Editing a nanobody against a DUF4242 protein

A tyrosine sits in a loop crowded with aspartates and glutamates, near strands that carry more aromatic side chains. This surface belongs to our target, a DUF4242 domain-containing protein from Pseudomonadota, possibly shown here as a single domain. All the structures and binding effects below are inferred by computation, and none has been observed in an experiment.

Target sequence: MPTLYYVQGFRAKGRKLEPDVPQAKKTAEAAIAAAERIALTRAGVWAYSADVDVEADTYDEPKVLFSAGTLPEGLLG

Starting nanobody (VHH): QLQLVESGGGLVQAGGSLRLSCTASGRADIMGWFRQGPGKEREFVALIVVEVDVTYYADSVKGRFTISRDNAKNTLYLQMNSLKSEDTAVYYCAAIDLGILSSDGSRYWGKGTRVTVSS

Structure prediction before any mutation:
Amino acid sequence: MPTLYYVQGFRAKGRKLEPDVPQAKKTAEAAIAAAERIALTRAGVWAYSADVDVEADTYDEPKVLFSAGTLPEGLLG
Amino acid sequence: QLQLVESGGGLVQAGGSLRLSCTASGRADIMGWFRQGPGKEREFVALIVVEVDVTYYADSVKGRFTISRDNAKNTLYLQMNSLKSEDTAVYYCAAIDLGILSSDGSRYWGKGTRVTVSS
Repeated sequence: MPTLYYVQGFRAKGRKLEPDVPQAKKTAEAAIAAAERIALTRAGVWAYSADVDVEADTYDEPKVLFSAGTLPEGLLG
Repeated sequence: QLQLVESGGGLVQAGGSLRLSCTASGRADIMGWFRQGPGKEREFVALIVVEVDVTYYADSVKGRFTISRDNAKNTLYLQMNSLKSEDTAVYYCAAIDLGILSSDGSRYWGKGTRVTVSS
């Protein structure tokens, strides 16, 4: 089951958080490092891993690798 | 809607090689190959994470198959070497949209291309 790594920032827009397009990274370390950099210019950020269930039409819930700042309600939980 | 068109299938003797192609009408986050043998369920073969070119393979094809992509032609390839009779299947190109972990993901499938490996 392949493990994928992503980082995603969130921008404040009025009363809401607008999500950036997630960026794929080659390793957990790369995703975390990118998240730390992005945190400097975003309201919130998270780095996560996701296992792709290649035999189902869904993928597993992401594992949080790193988070900072303000994130949408329910994202981590 | 993303469209995927496969080509390159055919009849080949065991030990031989084939190269499958899949032309996509647009970009996807993940592209890959799946196959369905006679009387079997569809199974994973290989995938590539387009942005970073990271690849994954089913154990049954590791070392024999290579997935690759030509960005300029928006074309996915599967180089199949050392073919075995159990590789006989319809091979499907797939694209997976992961840009929406907060919403529905989607898989897009081609029509398939048939590969028959004779012994």

Residues are numbered sequentially along each chain, without an antibody numbering scheme. In each round, a script edits the incumbent, the best binder so far.

Round 1 makes A28S, G99N and G105I in the starting design, which has no reliable pose to read contacts from. The edits are predicted to stabilize the complex, and this becomes the incumbent. Ile105 rests against target Tyr59, Asn99 grazes the same residue, and Ser28 makes no lasting contact. Giving the tyrosine a hydrophobic partner plausibly helps, though the edits cannot be credited separately.

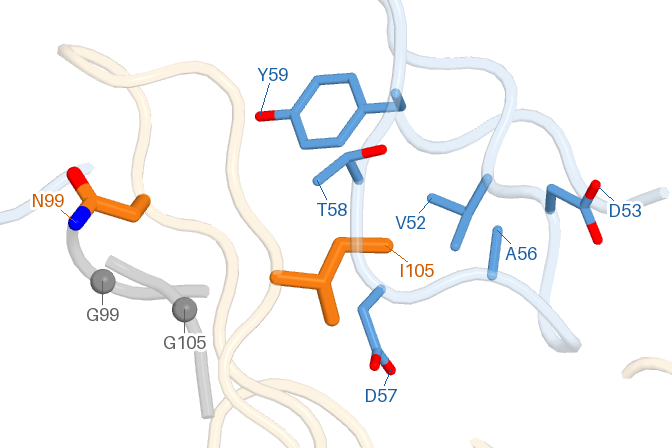
G105I and G99N near target Asp57, Thr58 and Tyr59, with old side chains in gray, new ones in orange and target residues in blue. In every panel, a dashed line is a polar contact in that particular model; only those that persist from model to model count as bonds in the text.

Round 2 tries I30L and I100P. Ile30 lies against target Leu4, and Ile100 against target Trp46 and Tyr48. Predicted stability is about unchanged, so the incumbent stays. Leu30 still meets Leu4, while Pro100 keeps only Tyr48. New packing by binder Leu98 on target Val52 and Tyr59 may make up the difference.

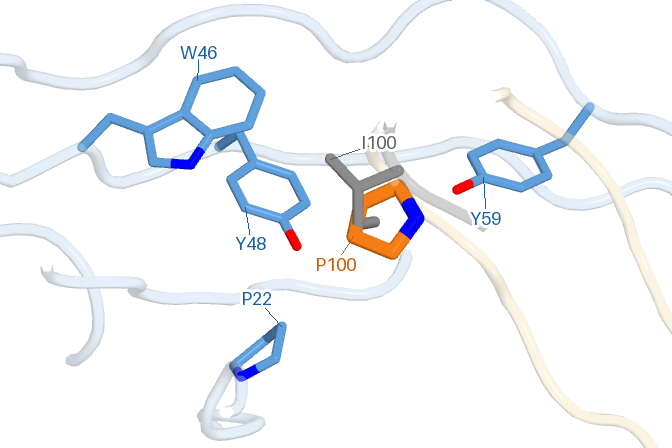
I100P with target Trp46, Tyr48 and Tyr59.

Round 3 combines V52D, V54D and L98W. Binder Val52 covers target Ala24, Lys25 and Lys26, binder Val54 meets Lys26, and Leu98 skims target Leu4, Tyr6, Ala50 and Val52. The result is a large predicted loss, with no reliable pose. Aspartates near lysines look attractive, but lost valine packing or the bulk of tryptophan could outweigh that attraction.

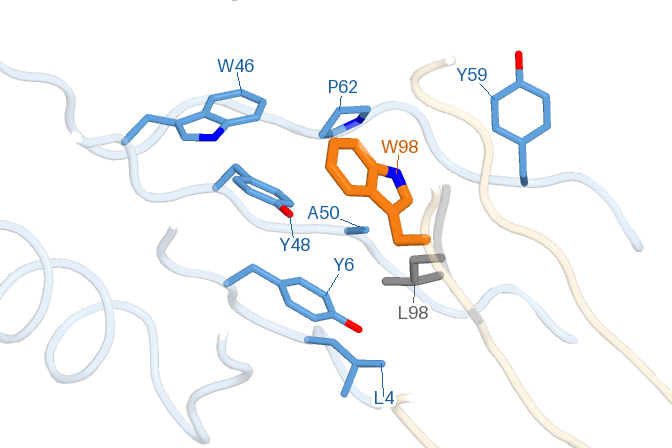
L98W with target Leu4, Tyr6, Tyr48 and Ala50.

Round 4 brings L47M, E51F and R107L. Leu47 touches target Pro2, and Glu51 lies along target Gln23 and Ala24, hydrogen bonding to the latter's backbone. Arg107 bonds to the backbone of target Val54 and Ala56. Together the edits are predicted to destabilize the complex, and the pose becomes uncertain. Phenylalanine and leucine side chains cannot make those hydrogen bonds, which may be the cost.

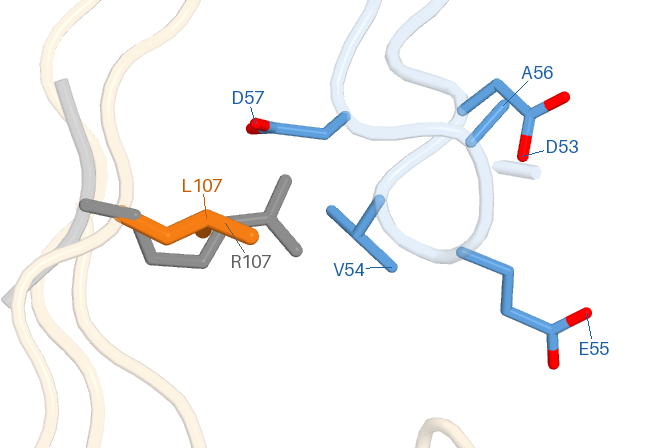
R107L beside target Val54, Ala56 and Asp57.

Round 5 makes V49I and S103R. Val49 only brushes target Leu4 and Ala24, as Ser103 does target Tyr59. A predicted gain follows, and both edits carry forward. Ile49 settles against Leu4, and Arg103 forms a salt bridge with target Glu61, suggesting that the longer side chains close gaps. Elsewhere, binder Asp29 gains a hydrogen bond to target Tyr6, while Arg107 loses its bond to target Ala56.

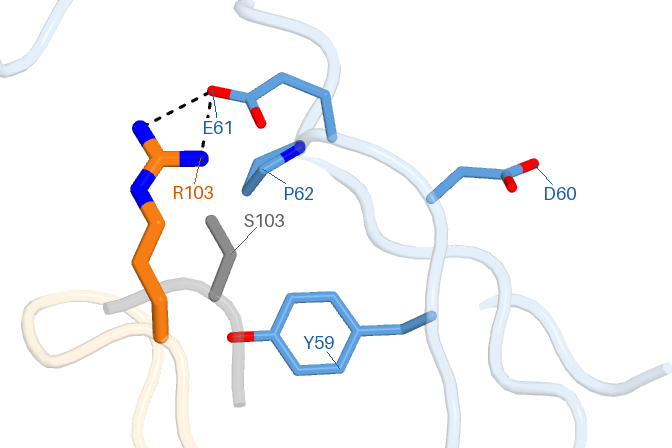
S103R with target Tyr59, Asp60 and Glu61.

Round 6 tests I105K alone, replacing an isoleucine that leans on target Asp57 and Tyr59. It is predicted to destabilize the complex sharply. Lys105 keeps Tyr59 and bonds to the backbone of target Ala56, but finds no salt bridge, and binder Asp29 loses target Tyr6. In this setting, the lysine may give up water without enough polar partners in return.

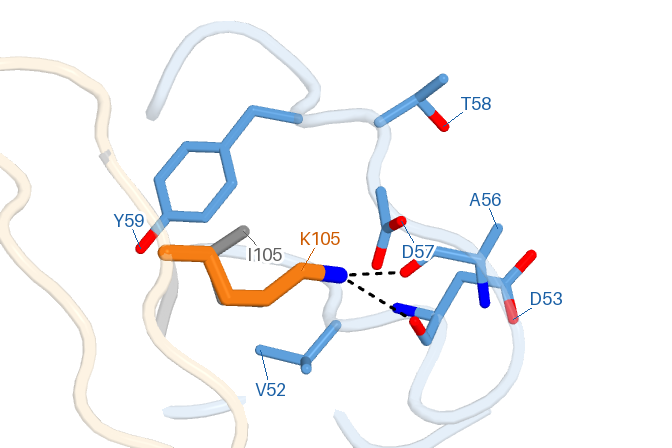
I105K with target Ala56, Asp57 and Tyr59.

Round 7 tries N99S, D104E and R107L. Asn99 grazes target Tyr59, and Asp104 makes a backbone hydrogen bond to it. Arg107 bonds to the backbone of target Val54 and pairs with target Asp57. The predicted loss is large, and no dependable pose emerges. Removing arginine's polar contacts is a likely contributor, although the other edits may share the blame.

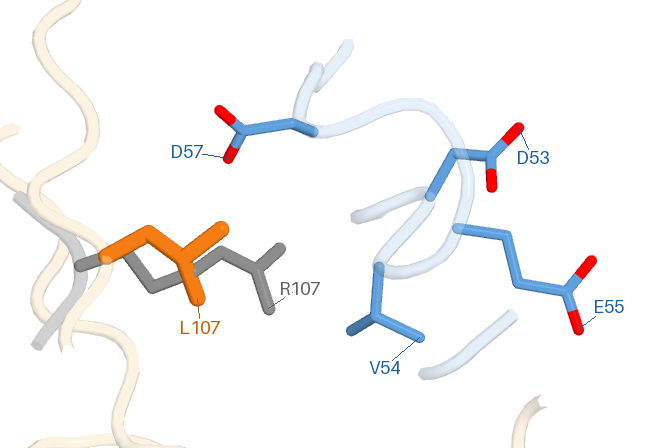
R107L with target Val54, Glu55 and Asp57.

Round 8 combines D53G, S102R and I105K. Binder Asp53 and Ser102 have no consistent partners, and Ile105 still leans on target Asp57 and Tyr59. The set is predicted to stabilize the complex greatly, making a new incumbent. Lys105 now bonds to the backbone of target Asp53, Ala56 and Thr58 and forms a salt bridge with target Asp60. Binder Leu101 also reaches target Phe10.

The same lysine fared badly alone, so one or both companion edits matter despite making no steady contact. They may reshape the binder's loops, or their shift toward positive charge may suit this acidic site. The contacts do not settle which.

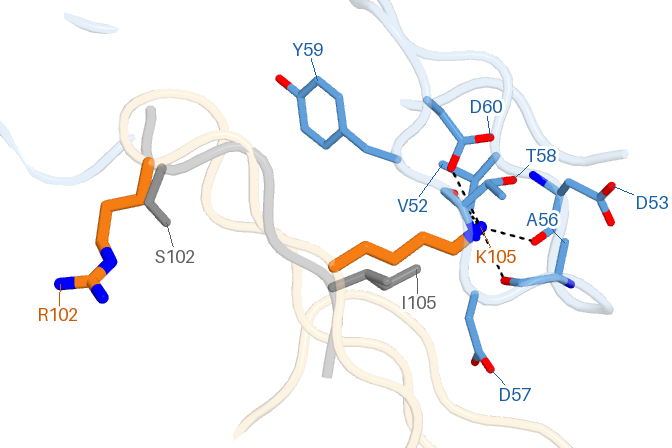
I105K and S102R with target Asp53, Ala56, Thr58 and Asp60.

Round 9 makes I96Y, R103N and D104P. Ile96 sits on target Val52 and Val54, Arg103 engages target Tyr59 and Glu61, and Asp104 skims Tyr59. This brings a large predicted loss and leaves the pose unresolved. Tyrosine could crowd the valines, asparagine cannot form a salt bridge, and proline may distort the binder's loop.

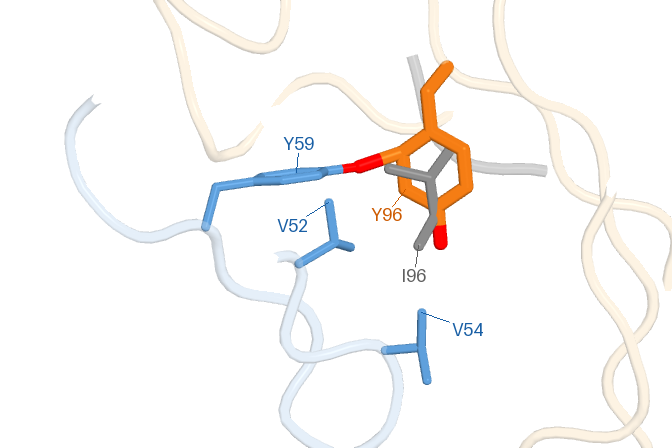
I96Y with target Val52, Val54 and Tyr59.

Round 10 brings V52D, R103M and R107M. Binder Val52 covers target Ala24 through Lys26, while the arginines pair with target Glu61 and Asp57, respectively. The edits are predicted to destabilize the complex severely. In a shifted pose, Asp52 meets target Gln23 and Ala24, Met103 touches target Tyr59 and Glu61, and Met107 touches target Val54. Methionine offers length without charge, and its packing seems a poor substitute for salt bridges.

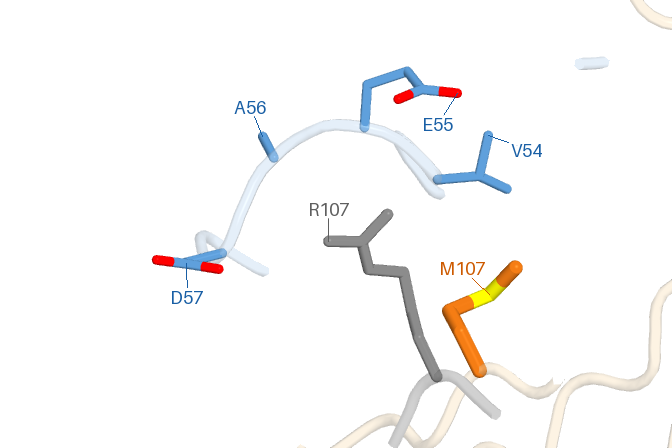
R107M beside target Val54 through Asp57.

Round 11 tests R103S alone, removing the arginine that lies on target Tyr59 and pairs with Glu61. A large predicted loss results. Serine only grazes Tyr59, the salt bridge disappears, and the binder's contacts from Asp29 to target Tyr6 and from Leu101 to target Phe10 go too. This isolates the value of Arg103 and suggests that it steadies the wider interface.

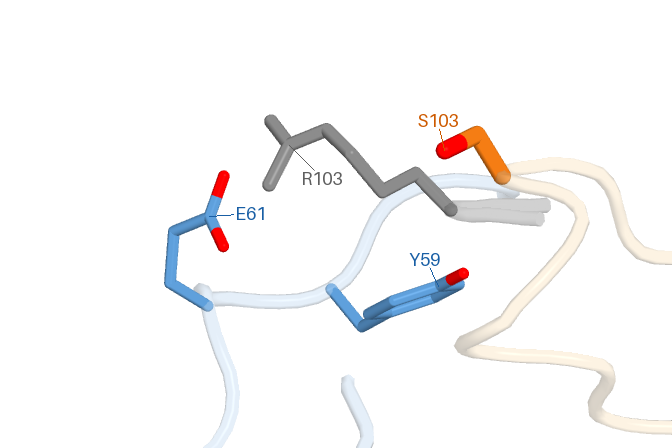
R103S with target Tyr59 and Glu61.

Round 12 tries I100P, L101F and R103N. Ile100 nestles among target Trp46, Tyr48, Tyr59 and Pro62, with a backbone hydrogen bond to Tyr59. Leu101 meets target Phe10 and Pro19, and Arg103 pairs with target Glu61. The outcome is a steep predicted loss, without a trustworthy pose. Losing the arginine might be enough, though proline also lacks a backbone NH and phenylalanine needs more room.

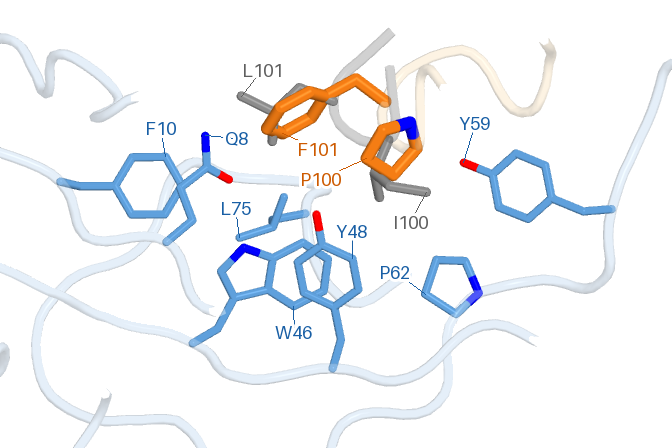
L101F and I100P with target Phe10, Trp46, Tyr48 and Tyr59.

Round 13 makes D104G, at a residue that only skims target Tyr59. The prediction is essentially level, and the edit is not kept. Glycine skims the tyrosine too, while binder Lys105 stops packing against it. The aspartate side chain appears to contribute little.

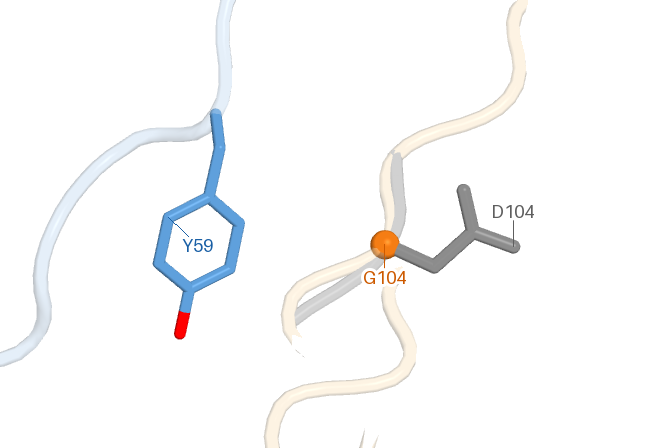
D104G beside target Tyr59.

Round 14 pairs Y56P with R107P. Binder Tyr56 rests on target Pro2, and Arg107 runs along target Val54 through Asp57. The pair is predicted to destabilize the complex heavily, and the binder cannot be placed with confidence. The prolines remove an aromatic ring and a positive charge, and they may also strain the backbone.

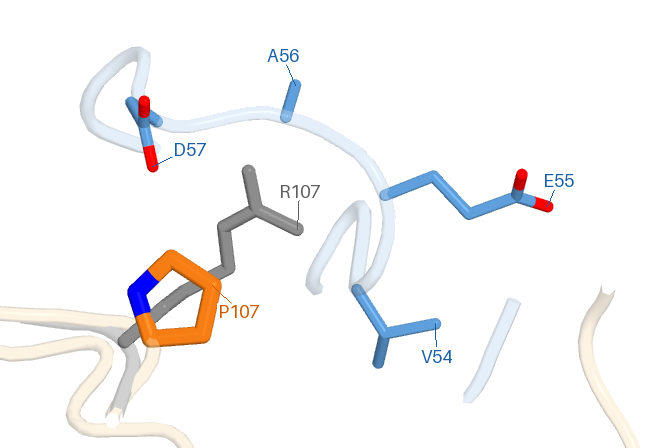
R107P, laid onto the incumbent's pose, with target Val54 through Asp57.

Round 15 combines E51D, V54S and R107E. Glu51 bonds to the backbone of target Ala24, binder Val54 now only brushes target Lys26, and Arg107 pairs with target Asp57. The predicted loss is large. Asp51 loses the hydrogen bond, perhaps for lack of reach, and Ser54 still brushes Lys26. Glu107 scarcely reaches target Ala56 and is probably repelled by the neighboring acids.

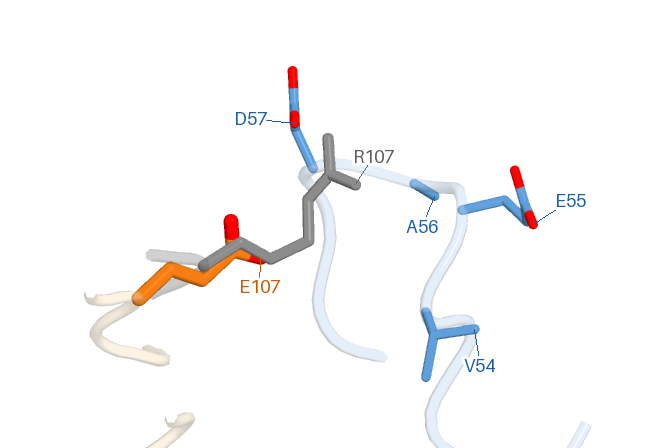
R107E with target Glu55, Ala56 and Asp57.

Round 16 tests N99H, where asparagine makes only glancing contact with target Tyr59. The edit is predicted to stabilize the complex and joins the incumbent. Histidine touches Tyr59 just as lightly, so its own contacts do not explain the gain. The effect may be indirect: binder Leu98 replaces Ile96 against target Val52, and Lys105 shifts its packing toward target Asp57.

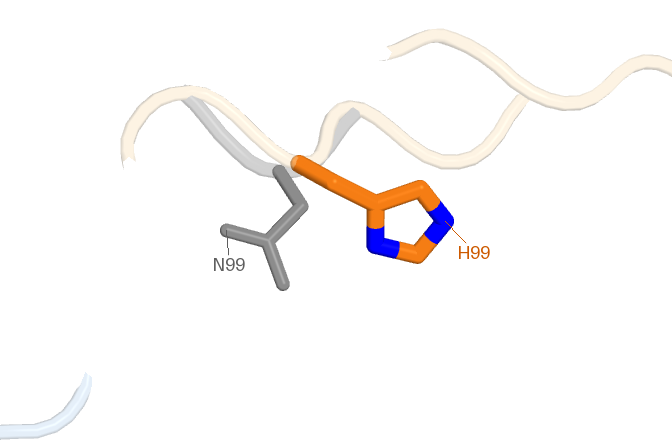
N99H, with no target residue close enough to be drawn.

Round 17 makes E51G, D104F and K105L. Glu51 holds target Gln23 and Ala24, Asp104 skims target Tyr59, and Lys105 bonds to the target loop's backbone and to Asp60. A large predicted loss follows. Gly51 loses steady contact, and Phe104 merely grazes Tyr59. Leu105 lies against target Asp57, Thr58 and Tyr59, but that packing probably cannot repay the missing polar bonds.

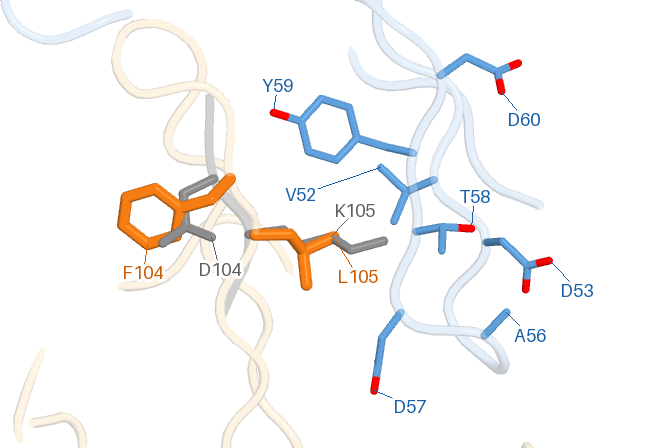
K105L and D104F with target Asp57, Thr58, Tyr59 and Asp60.

The best design overall comes from round 16 and carries A28S, V49I, D53G, G99H, S102R, S103R and G105K. It shows a large predicted gain over the start, with a confidently modelled interface.

Final sequence: QLQLVESGGGLVQAGGSLRLSCTASGRSDIMGWFRQGPGKEREFVALIIVEVGVTYYADSVKGRFTISRDNAKNTLYLQMNSLKSEDTAVYYCAAIDLHILRRDKSRYWGKGTRVTVSS

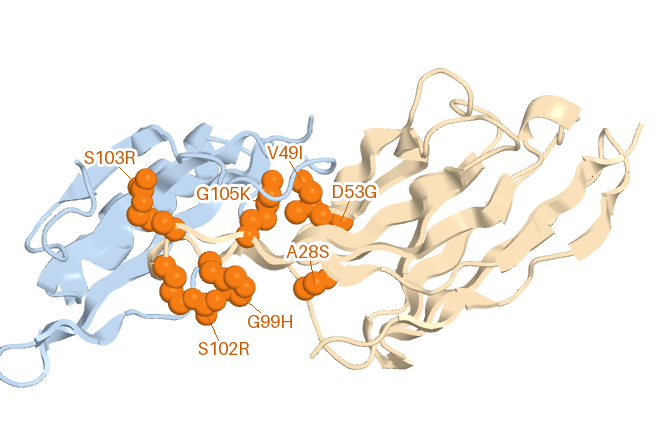
The whole final complex, with the target in pale blue, the binder in pale orange and side chains that differ from the start as orange spheres.

The predictions favor long, positively charged side chains around the target's acidic loop: binder Arg103 for Glu61, Lys105 for Asp60 and Arg107 for Asp57, with the latter two also bonding to the loop's backbone. Arg103 has the cleanest evidence, since Arg107 is only ever changed alongside other residues. Lys105 is favored in the company of Gly53 and Arg102, and His99 is preferred to asparagine for unclear reasons.

Hydrophobic packing completes the modelled interface. Binder Ile100 meets target Trp46, Tyr48 and Tyr59, and Leu101 meets target Phe10 and Pro19. Ile30 and Ile49 cover target Leu4, while Ile96 and Leu98 cover the target loop's valines. Near target Ala24, the predictions favor keeping binder Glu51 for its hydrogen bond and Val52 for its packing, whereas position 104 tolerates glycine. They argue against removing the positive charges at 103 and 107 and, on the less direct evidence of combined edits, against aspartate at binder position 52 or large aromatics at 96 and 98.